Changing a minibinder against COMM domain-containing protein 9, one residue at a time

The target is COMM domain-containing protein 9 from Panpulmonata.

Target sequence: MKFNYSTLEILVKLSSKQQMLDLCDQAFLYRKRSPAHLPDSLVQSLSQTLLISLNDSRSCISTLSNLLKTAVFQGSTDPQVIVSLFPNGFHKNLRDLLTKIIIENMAKWKASAIANQGKFYF

Starting binder sequence: NDGMTPEEVVEEAMARALKPFEAENPKGISPKKQREIAKLRAELLKAVRDKGMSLKKAKILAWAGIQLIAFDN

Predicted complex (target, then binder):
Amino acid sequence: MKFNYSTLEILVKLSSKQQMLDLCDQAFLYRKRSPAHLPDSLVQSLSQTLLISLNDSRSCISTLSNLLKTAVFQGSTDPQVIVSLFPNGFHKNLRDLLTKIIIENMAKWKASAIANQGKFYF
Amino acid sequence: NDGMTPEEVVEEAMARALKPFEAENPKGISPKKQREIAKLRAELLKAVRDKGMSLKKAKILAWAGIQLIAFDN
């Protein structure tokens, strides 16, 4: 509810699976940062790659970060649990894509979160 | 959809999604994935024809659907 999930629609401008996976890894890494404190290089790179405003880039990364943070905190790999994080009526295929990415990366992201407990995010 | 037929809407949405996917698979796309692409195309055509799905929504669903297929082994 606090995040506008429609900002995730700009992900369709990515040209490859690897670009999507790399963005998700970065969004997870910086999941505890406010939008204003996201690394400028990440925000600018996405803005340039997708030809979108810096504000839309920050909004997309922040929404993605919140989704990934919430999913990993819950820790479930049951697709129905992850699907329930999305608003009703959200684009089915984009929801299912993000759900698959979360499931496939759950173990890696959990391990990263445990290894980084107490570290500062700069 | 600015005078586009449902078939034109789907083909524009699919073409945009497929171009980078085909570039990443220069040896061709497997028969299984080709069938999945055909199924996605048919599902989008039905949605455009029956529910008046916009080109914008079709592009989102086509792109995401192709990425789902790309994740399959």

All structures and binding outcomes here are model predictions, and experiments might show something different.

Each variant is made from the best design so far, called the reference, which at first is the starting binder. The first change is A64V, in the binder's third helix, where alanine rests against the target's N93 and L94. Computed against the reference, the outcome is strongly negative for binding. The model finds no reliable placement for the variant, so there are no new contacts to inspect. Valine branches right beside the backbone, and the likely trouble is that the helix lies too close to the target here to admit the extra bulk.

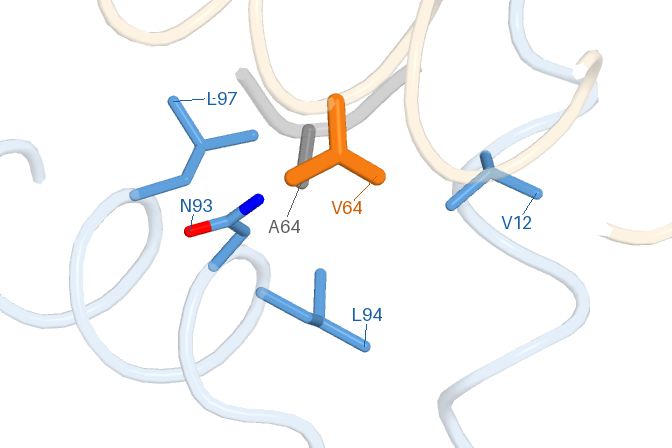
A64V beside target V12, N93, L94 and L97, with the old side chain in gray, the new one in orange and target residues in blue. Dashes in these pictures mark polar contacts in a single prediction; only those that persist from model to model count as bonds in the text.

F71M lies near the end of the same helix, where phenylalanine touches the target's K17, L21, L97, K100 and I101. Benchmarked against the reference, this variant ranks higher for predicted binding, and it becomes the new reference. Methionine keeps K17, K100 and I101 but gives up L21 and L97. Elsewhere, binder I60 gains contact with target L94, and binder W63 loses a hydrogen bond to the backbone of target V12. The contacts alone do not explain the gain, though a flexible hydrophobic chain may settle here more easily than a rigid ring.

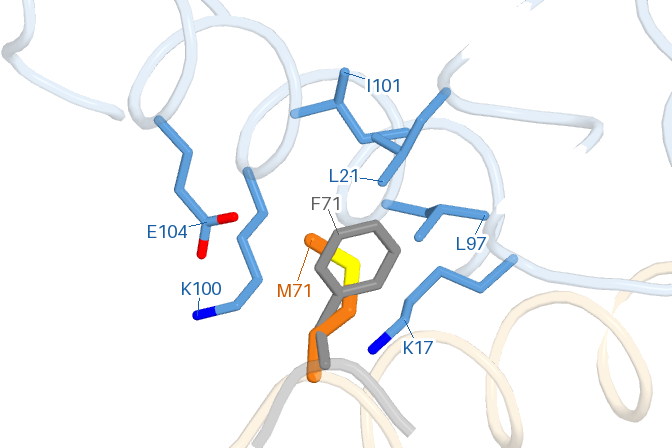
F71M among target K17, L21, L97, K100, I101 and E104.

I60S alters a third-helix isoleucine that sits against the target's E9, V12, H91 and L94. In terms of predicted binding, it is a large step backward from the reference. The variant has no dependable bound position. Serine is small and polar, and probably leaves bare the greasy surfaces of V12 and L94 that isoleucine covers.

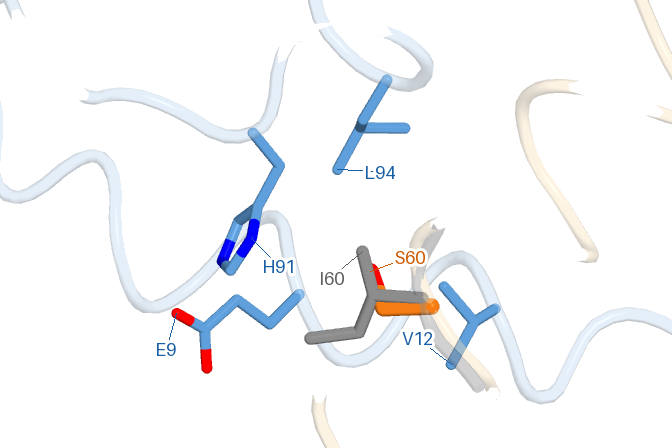
I60S, laid onto the reference pose, with target E9, V12, H91 and L94.

I60K puts lysine in place of that same isoleucine, among target E9, V12, H91 and L94. Relative to the reference, it is likely to be very detrimental to binding. Again the model cannot place the binder with confidence. Lysine could in principle pair with E9, but it also brings a charge to a hydrophobic patch. Together, the two variants suggest that this position needs nonpolar bulk.

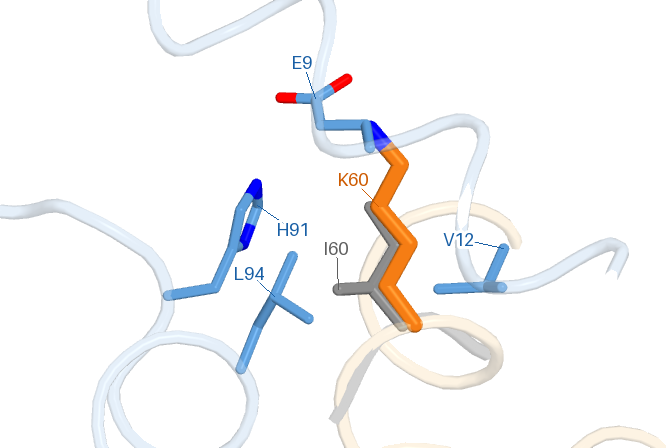
I60K, overlaid on the reference pose, with target E9, V12, H91 and L94.

Next door is L61E. The binder's leucine touches target H91 and N93, and its backbone forms a hydrogen bond with N93. Following this change, predicted binding is enhanced, and the variant becomes the reference, carrying both F71M and L61E. Glutamate keeps those contacts, reaches K92, and forms hydrogen bonds with the backbone of target K92, N93 and L94. These residues begin a target helix, where backbone NH groups lack their usual partners, so the carboxylate probably acts as a helix cap. Binder K57 also gains a hydrogen bond to target H91, while binder D72 loses its salt bridge with target K100.

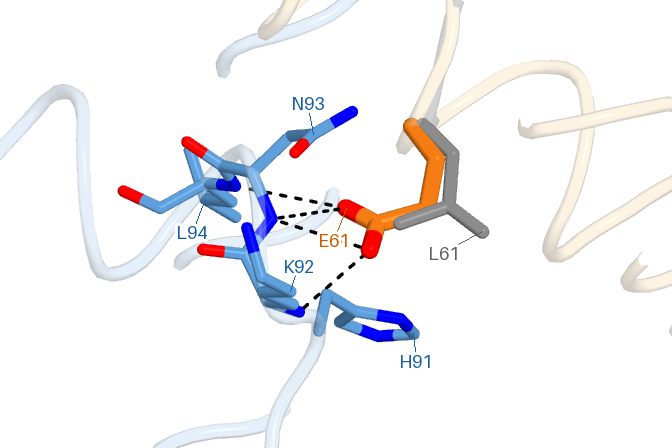
L61E next to target H91, K92, N93 and L94.

A64L returns to the binder alanine that faces target N93 and L94. Carrying leucine there, the binder is expected to attach much less firmly than the reference. Leucine still touches both residues, but the whole binder shifts. Some contacts form, including a hydrogen bond from binder E61 to target H91, while others go, including the salt bridge between binder K56 and target E9. As with valine, the simplest reading is that a larger side chain does not fit.

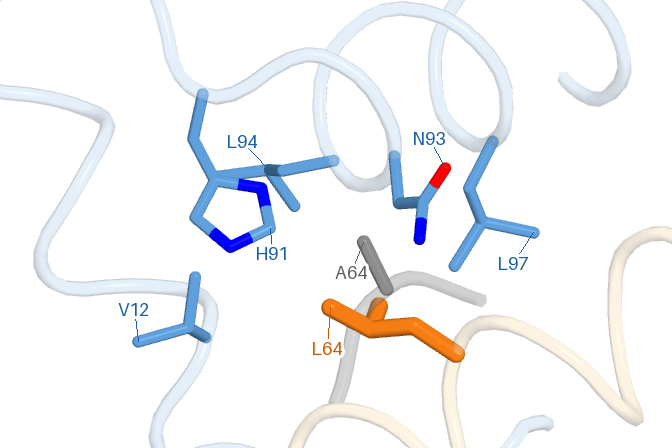
A64L with target V12, H91, N93, L94 and L97.

E61Q replaces the binder glutamate that touches target H91, K92 and N93 and bonds to the backbone from K92 to L94. The computed outcome is essentially flat for binding, so glutamate stays. Glutamine retains contact with H91 and its hydrogen bonds with N93, but loses those to K92 and L94. The negative charge therefore seems dispensable, provided a side chain of similar shape can still accept a hydrogen bond from the target backbone.

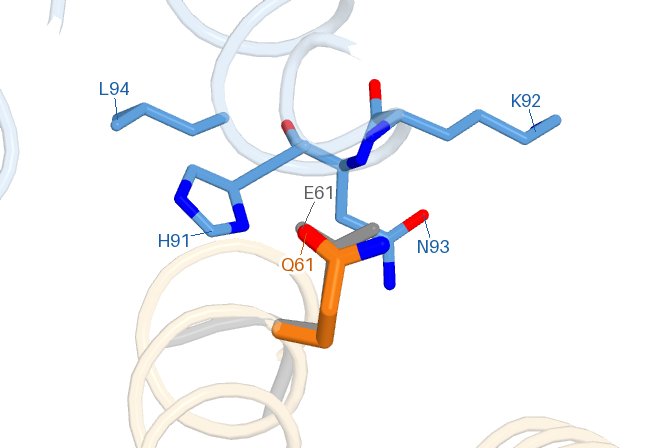
E61Q beside target H91, K92, N93 and L94.

K57E reverses the charge of a third-helix lysine that forms a hydrogen bond with target H91. Set against the reference, the variant ranks about equally for predicted binding and is not kept. Glutamate lies against H91 without the hydrogen bond, which suggests that neither that bond nor the positive charge contributes much.

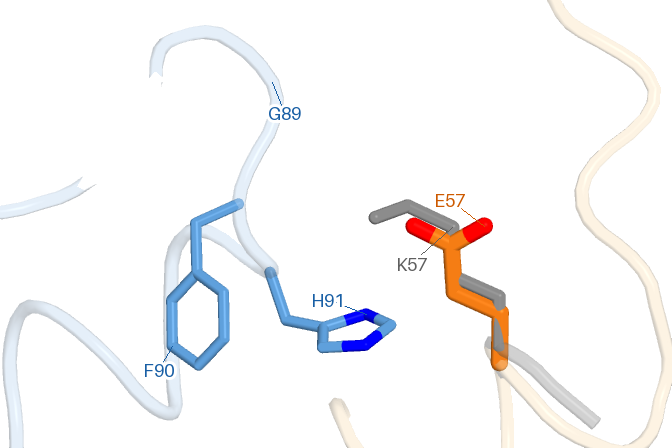
K57E near target G89, F90 and H91.

L68Q changes a third-helix leucine that lies along the target's N93, D96, L97 and K100. For predicted binding, it is a major step back from the reference. No trustworthy complex emerges. Although most of those neighbors are polar, leucine probably works by covering L97 and the hydrocarbon stem of K100, a job for which glutamine's amide is poorly suited.

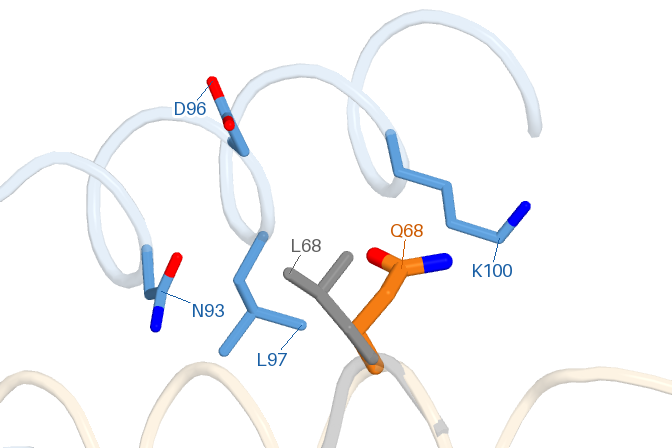
L68Q, laid onto the reference pose, with target N93, D96, L97 and K100.

K57S shortens the binder lysine that bonds to target H91. It is likely to be neutral for binding relative to the reference, and lysine stays. Serine only grazes H91, and binder E24 loses contact with target S16. Since positive, negative and small neutral side chains all fare alike, position 57 appears to be a permissive edge of the interface.

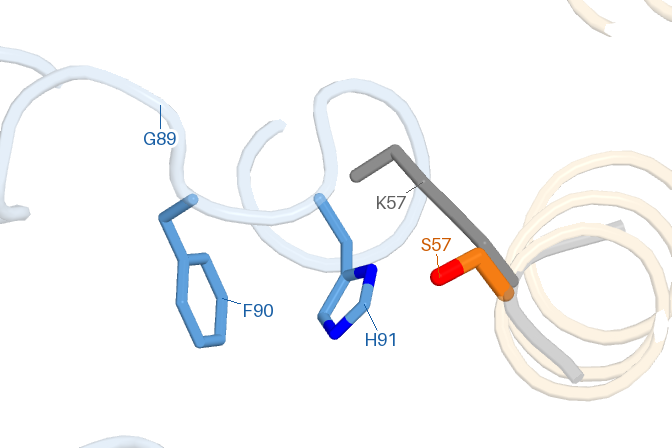
K57S near target G89, F90 and H91.

G65S adds a side chain where a glycine in the binder's third helix only just reaches target N93. With this change, modelled binding is reduced. Serine makes fuller contact with N93, but binder E61 loses its hydrogen bond to the backbone of target L94, and binder E24 loses target S16. Even a small side chain here may nudge the binder out of its preferred seat.

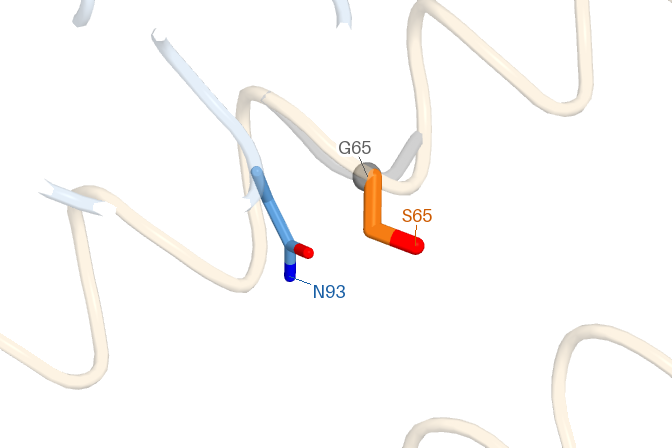
G65S facing target N93.

E61V swaps out the binder glutamate that bonds to the backbone of target K92, N93 and L94. The variant is predicted to hold the target far less firmly than the reference does. Of that position's contacts, only the hydrogen bond from its own backbone to N93 survives. Valine is short and has no polar tip, so it presumably can neither cap the target helix nor reach across H91.

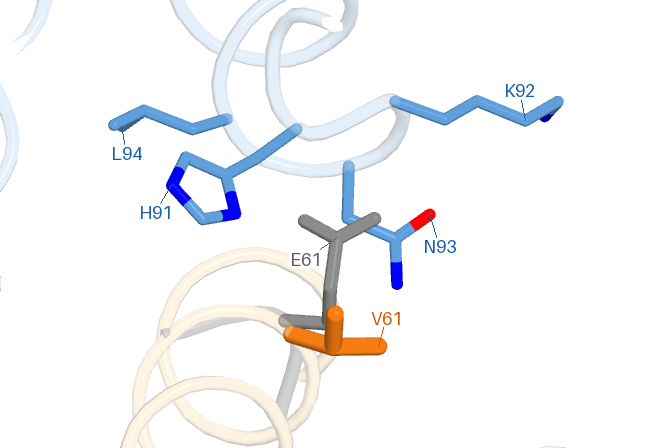
E61V with target H91, K92, N93 and L94.

E61K puts a positive charge in place of the same glutamate, at the start of the target helix bearing K92, N93 and L94. Computed against the reference, the outcome is negative for binding. Lysine too keeps only the backbone hydrogen bond to N93, although binder R16 and W63 gain contacts with target V12 and L14, respectively. Its amine cannot accept hydrogen bonds from backbone NH groups. Across the variants at 61, the best predictions go to side chains that can.

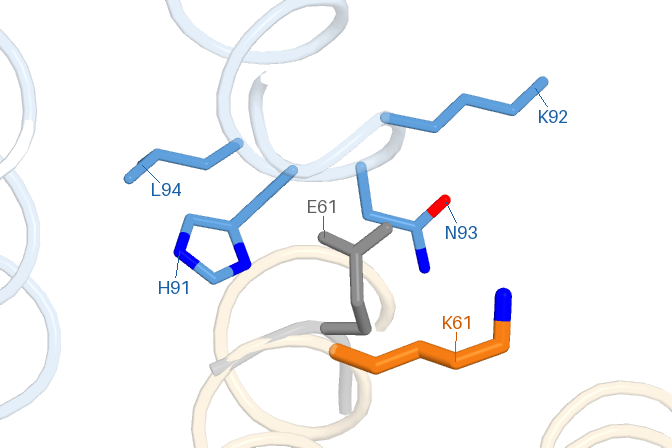
E61K with target H91, K92, N93 and L94.

G65T revisits the binder glycine that lightly brushes target N93. Benchmarked against the reference, this variant ranks far lower for predicted binding. Threonine forms a hydrogen bond with N93, yet binder E61 again loses its bond to the backbone of target L94. The penalty grows from serine to the larger, branched threonine, which points to crowding. A new hydrogen bond need not pay for the room it takes.

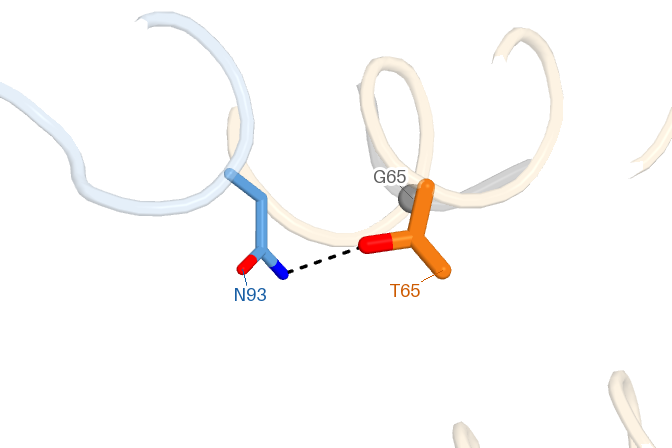
G65T facing target N93.

P20Y moves to the binder's first helix, where proline touches S15 in a target loop. In terms of predicted binding, it is an improvement over the reference, and it is carried forward alongside F71M and L61E. Tyrosine touches the same S15. The new contacts belong to binder R16, which now lies against target K13 and bonds to the backbone of target V12 and K13. The benefit may thus be indirect: replacing proline, which strains a helix, could help position the arginine a turn away.

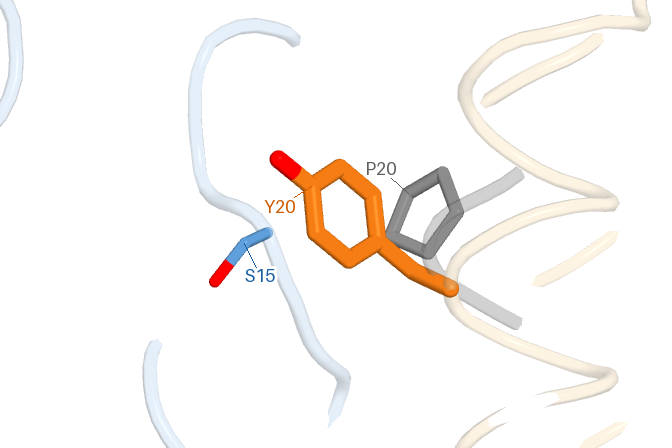
P20Y next to target S15.

Q67L alters a third-helix glutamine that, in the current reference, touches target L97 and bonds to the backbone of target K17. Relative to the reference, it is likely neutral for binding, and it is not adopted. Leucine rests against K17 and L97, and binder Y20 now bonds to the K17 backbone. However, binder R16 loses its hold on target K13, and binder A70 loses a backbone hydrogen bond to K17. The gains and losses plausibly cancel.

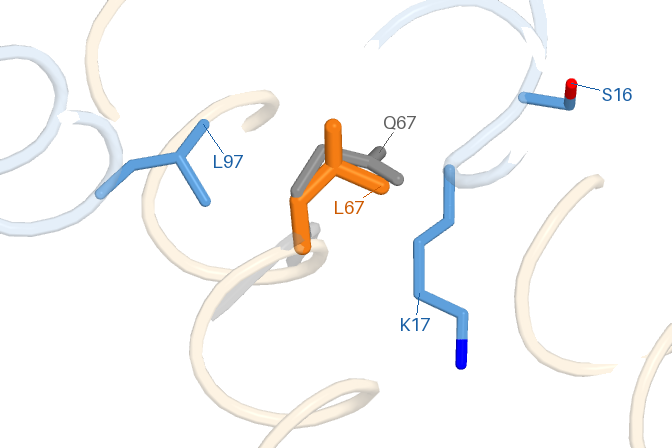
Q67L among target S16, K17 and L97.

Y20W enlarges the binder's aromatic ring beside target S15. Following this change, predicted binding is about unaltered, and tyrosine remains. Tryptophan touches target S16 instead, and binder W63 reaches target M20, while binder M71 loses target I101 and binder A70 loses its bond to target K17. Either ring seems acceptable, consistent with the idea that much of the earlier gain comes from removing proline.

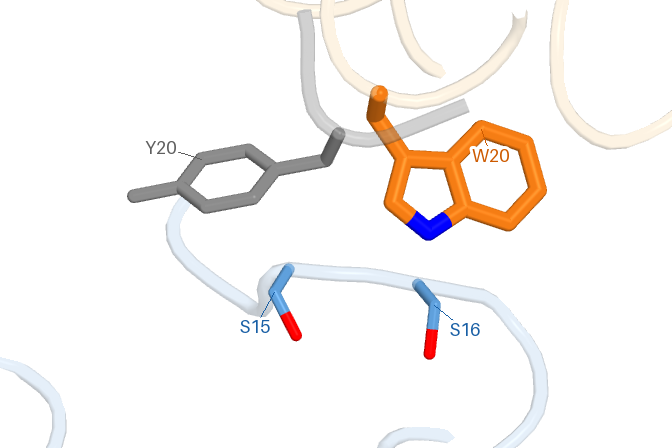
Y20W near target S15 and S16.

Q67I replaces the binder glutamine that contacts target L97 and the backbone of target K17. Carrying it, the binder is expected to attach about as firmly as the reference, so glutamine stays. Isoleucine touches target S16, K17 and L97, and binder W63 gains target M20, while the bond from binder A70 to K17 is lost. As with leucine, nonpolar contact appears able to stand in for glutamine's hydrogen bond.

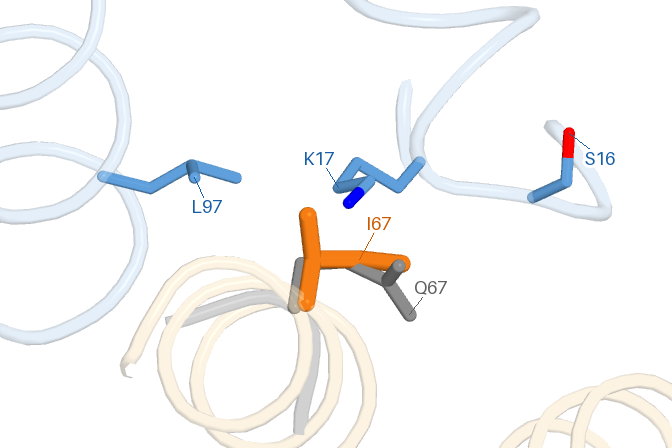
Q67I among target S16, K17 and L97.

The best design overall carries P20Y, L61E and F71M. It is predicted to bind far better than the starting binder, and its interface is modelled with confidence.

Final binder sequence: NDGMTPEEVVEEAMARALKYFEAENPKGISPKKQREIAKLRAELLKAVRDKGMSLKKAKIEAWAGIQLIAMDN

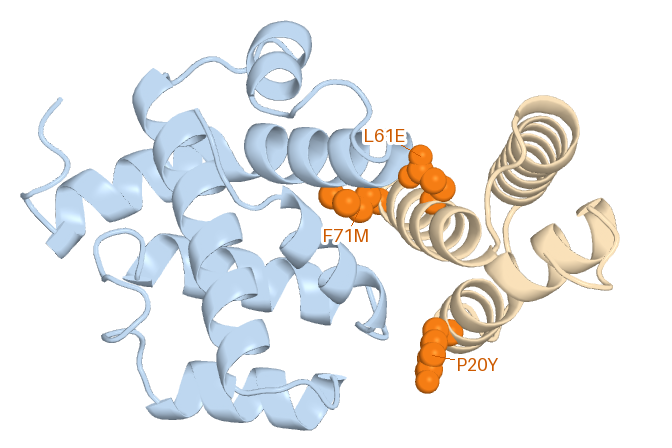
The final complex, with the target in pale blue, the binder in pale orange and the side chains that differ from the start as orange spheres.

For this target, the predictions favor a closely seated third helix with hydrophobic anchors. Binder I60 covers target V12 and L94, and binder L68 covers target L97 and the stem of K100; polar replacements at either are best avoided. Between them, the predictions favor very small residues, alanine at 64 and glycine at 65, where every enlargement tried lowers modelled binding. Position 61 does best with a hydrogen-bond acceptor, glutamate or glutamine, facing the target backbone around N93, and poorly with valine or lysine. At 71, methionine is preferred to phenylalanine against target K17, K100 and I101.

Toward the edges, the predictions favor tyrosine or tryptophan over proline at binder position 20, beside target S15 and S16, and they tolerate every substitution tried at 57 and 67. In the final model, binder W63 lies against target L11, V12 and L14, binder R16 bonds to the target backbone from V12 to L14, and binder K56 pairs with target E9. None of those binder residues is varied here, so their importance remains untested.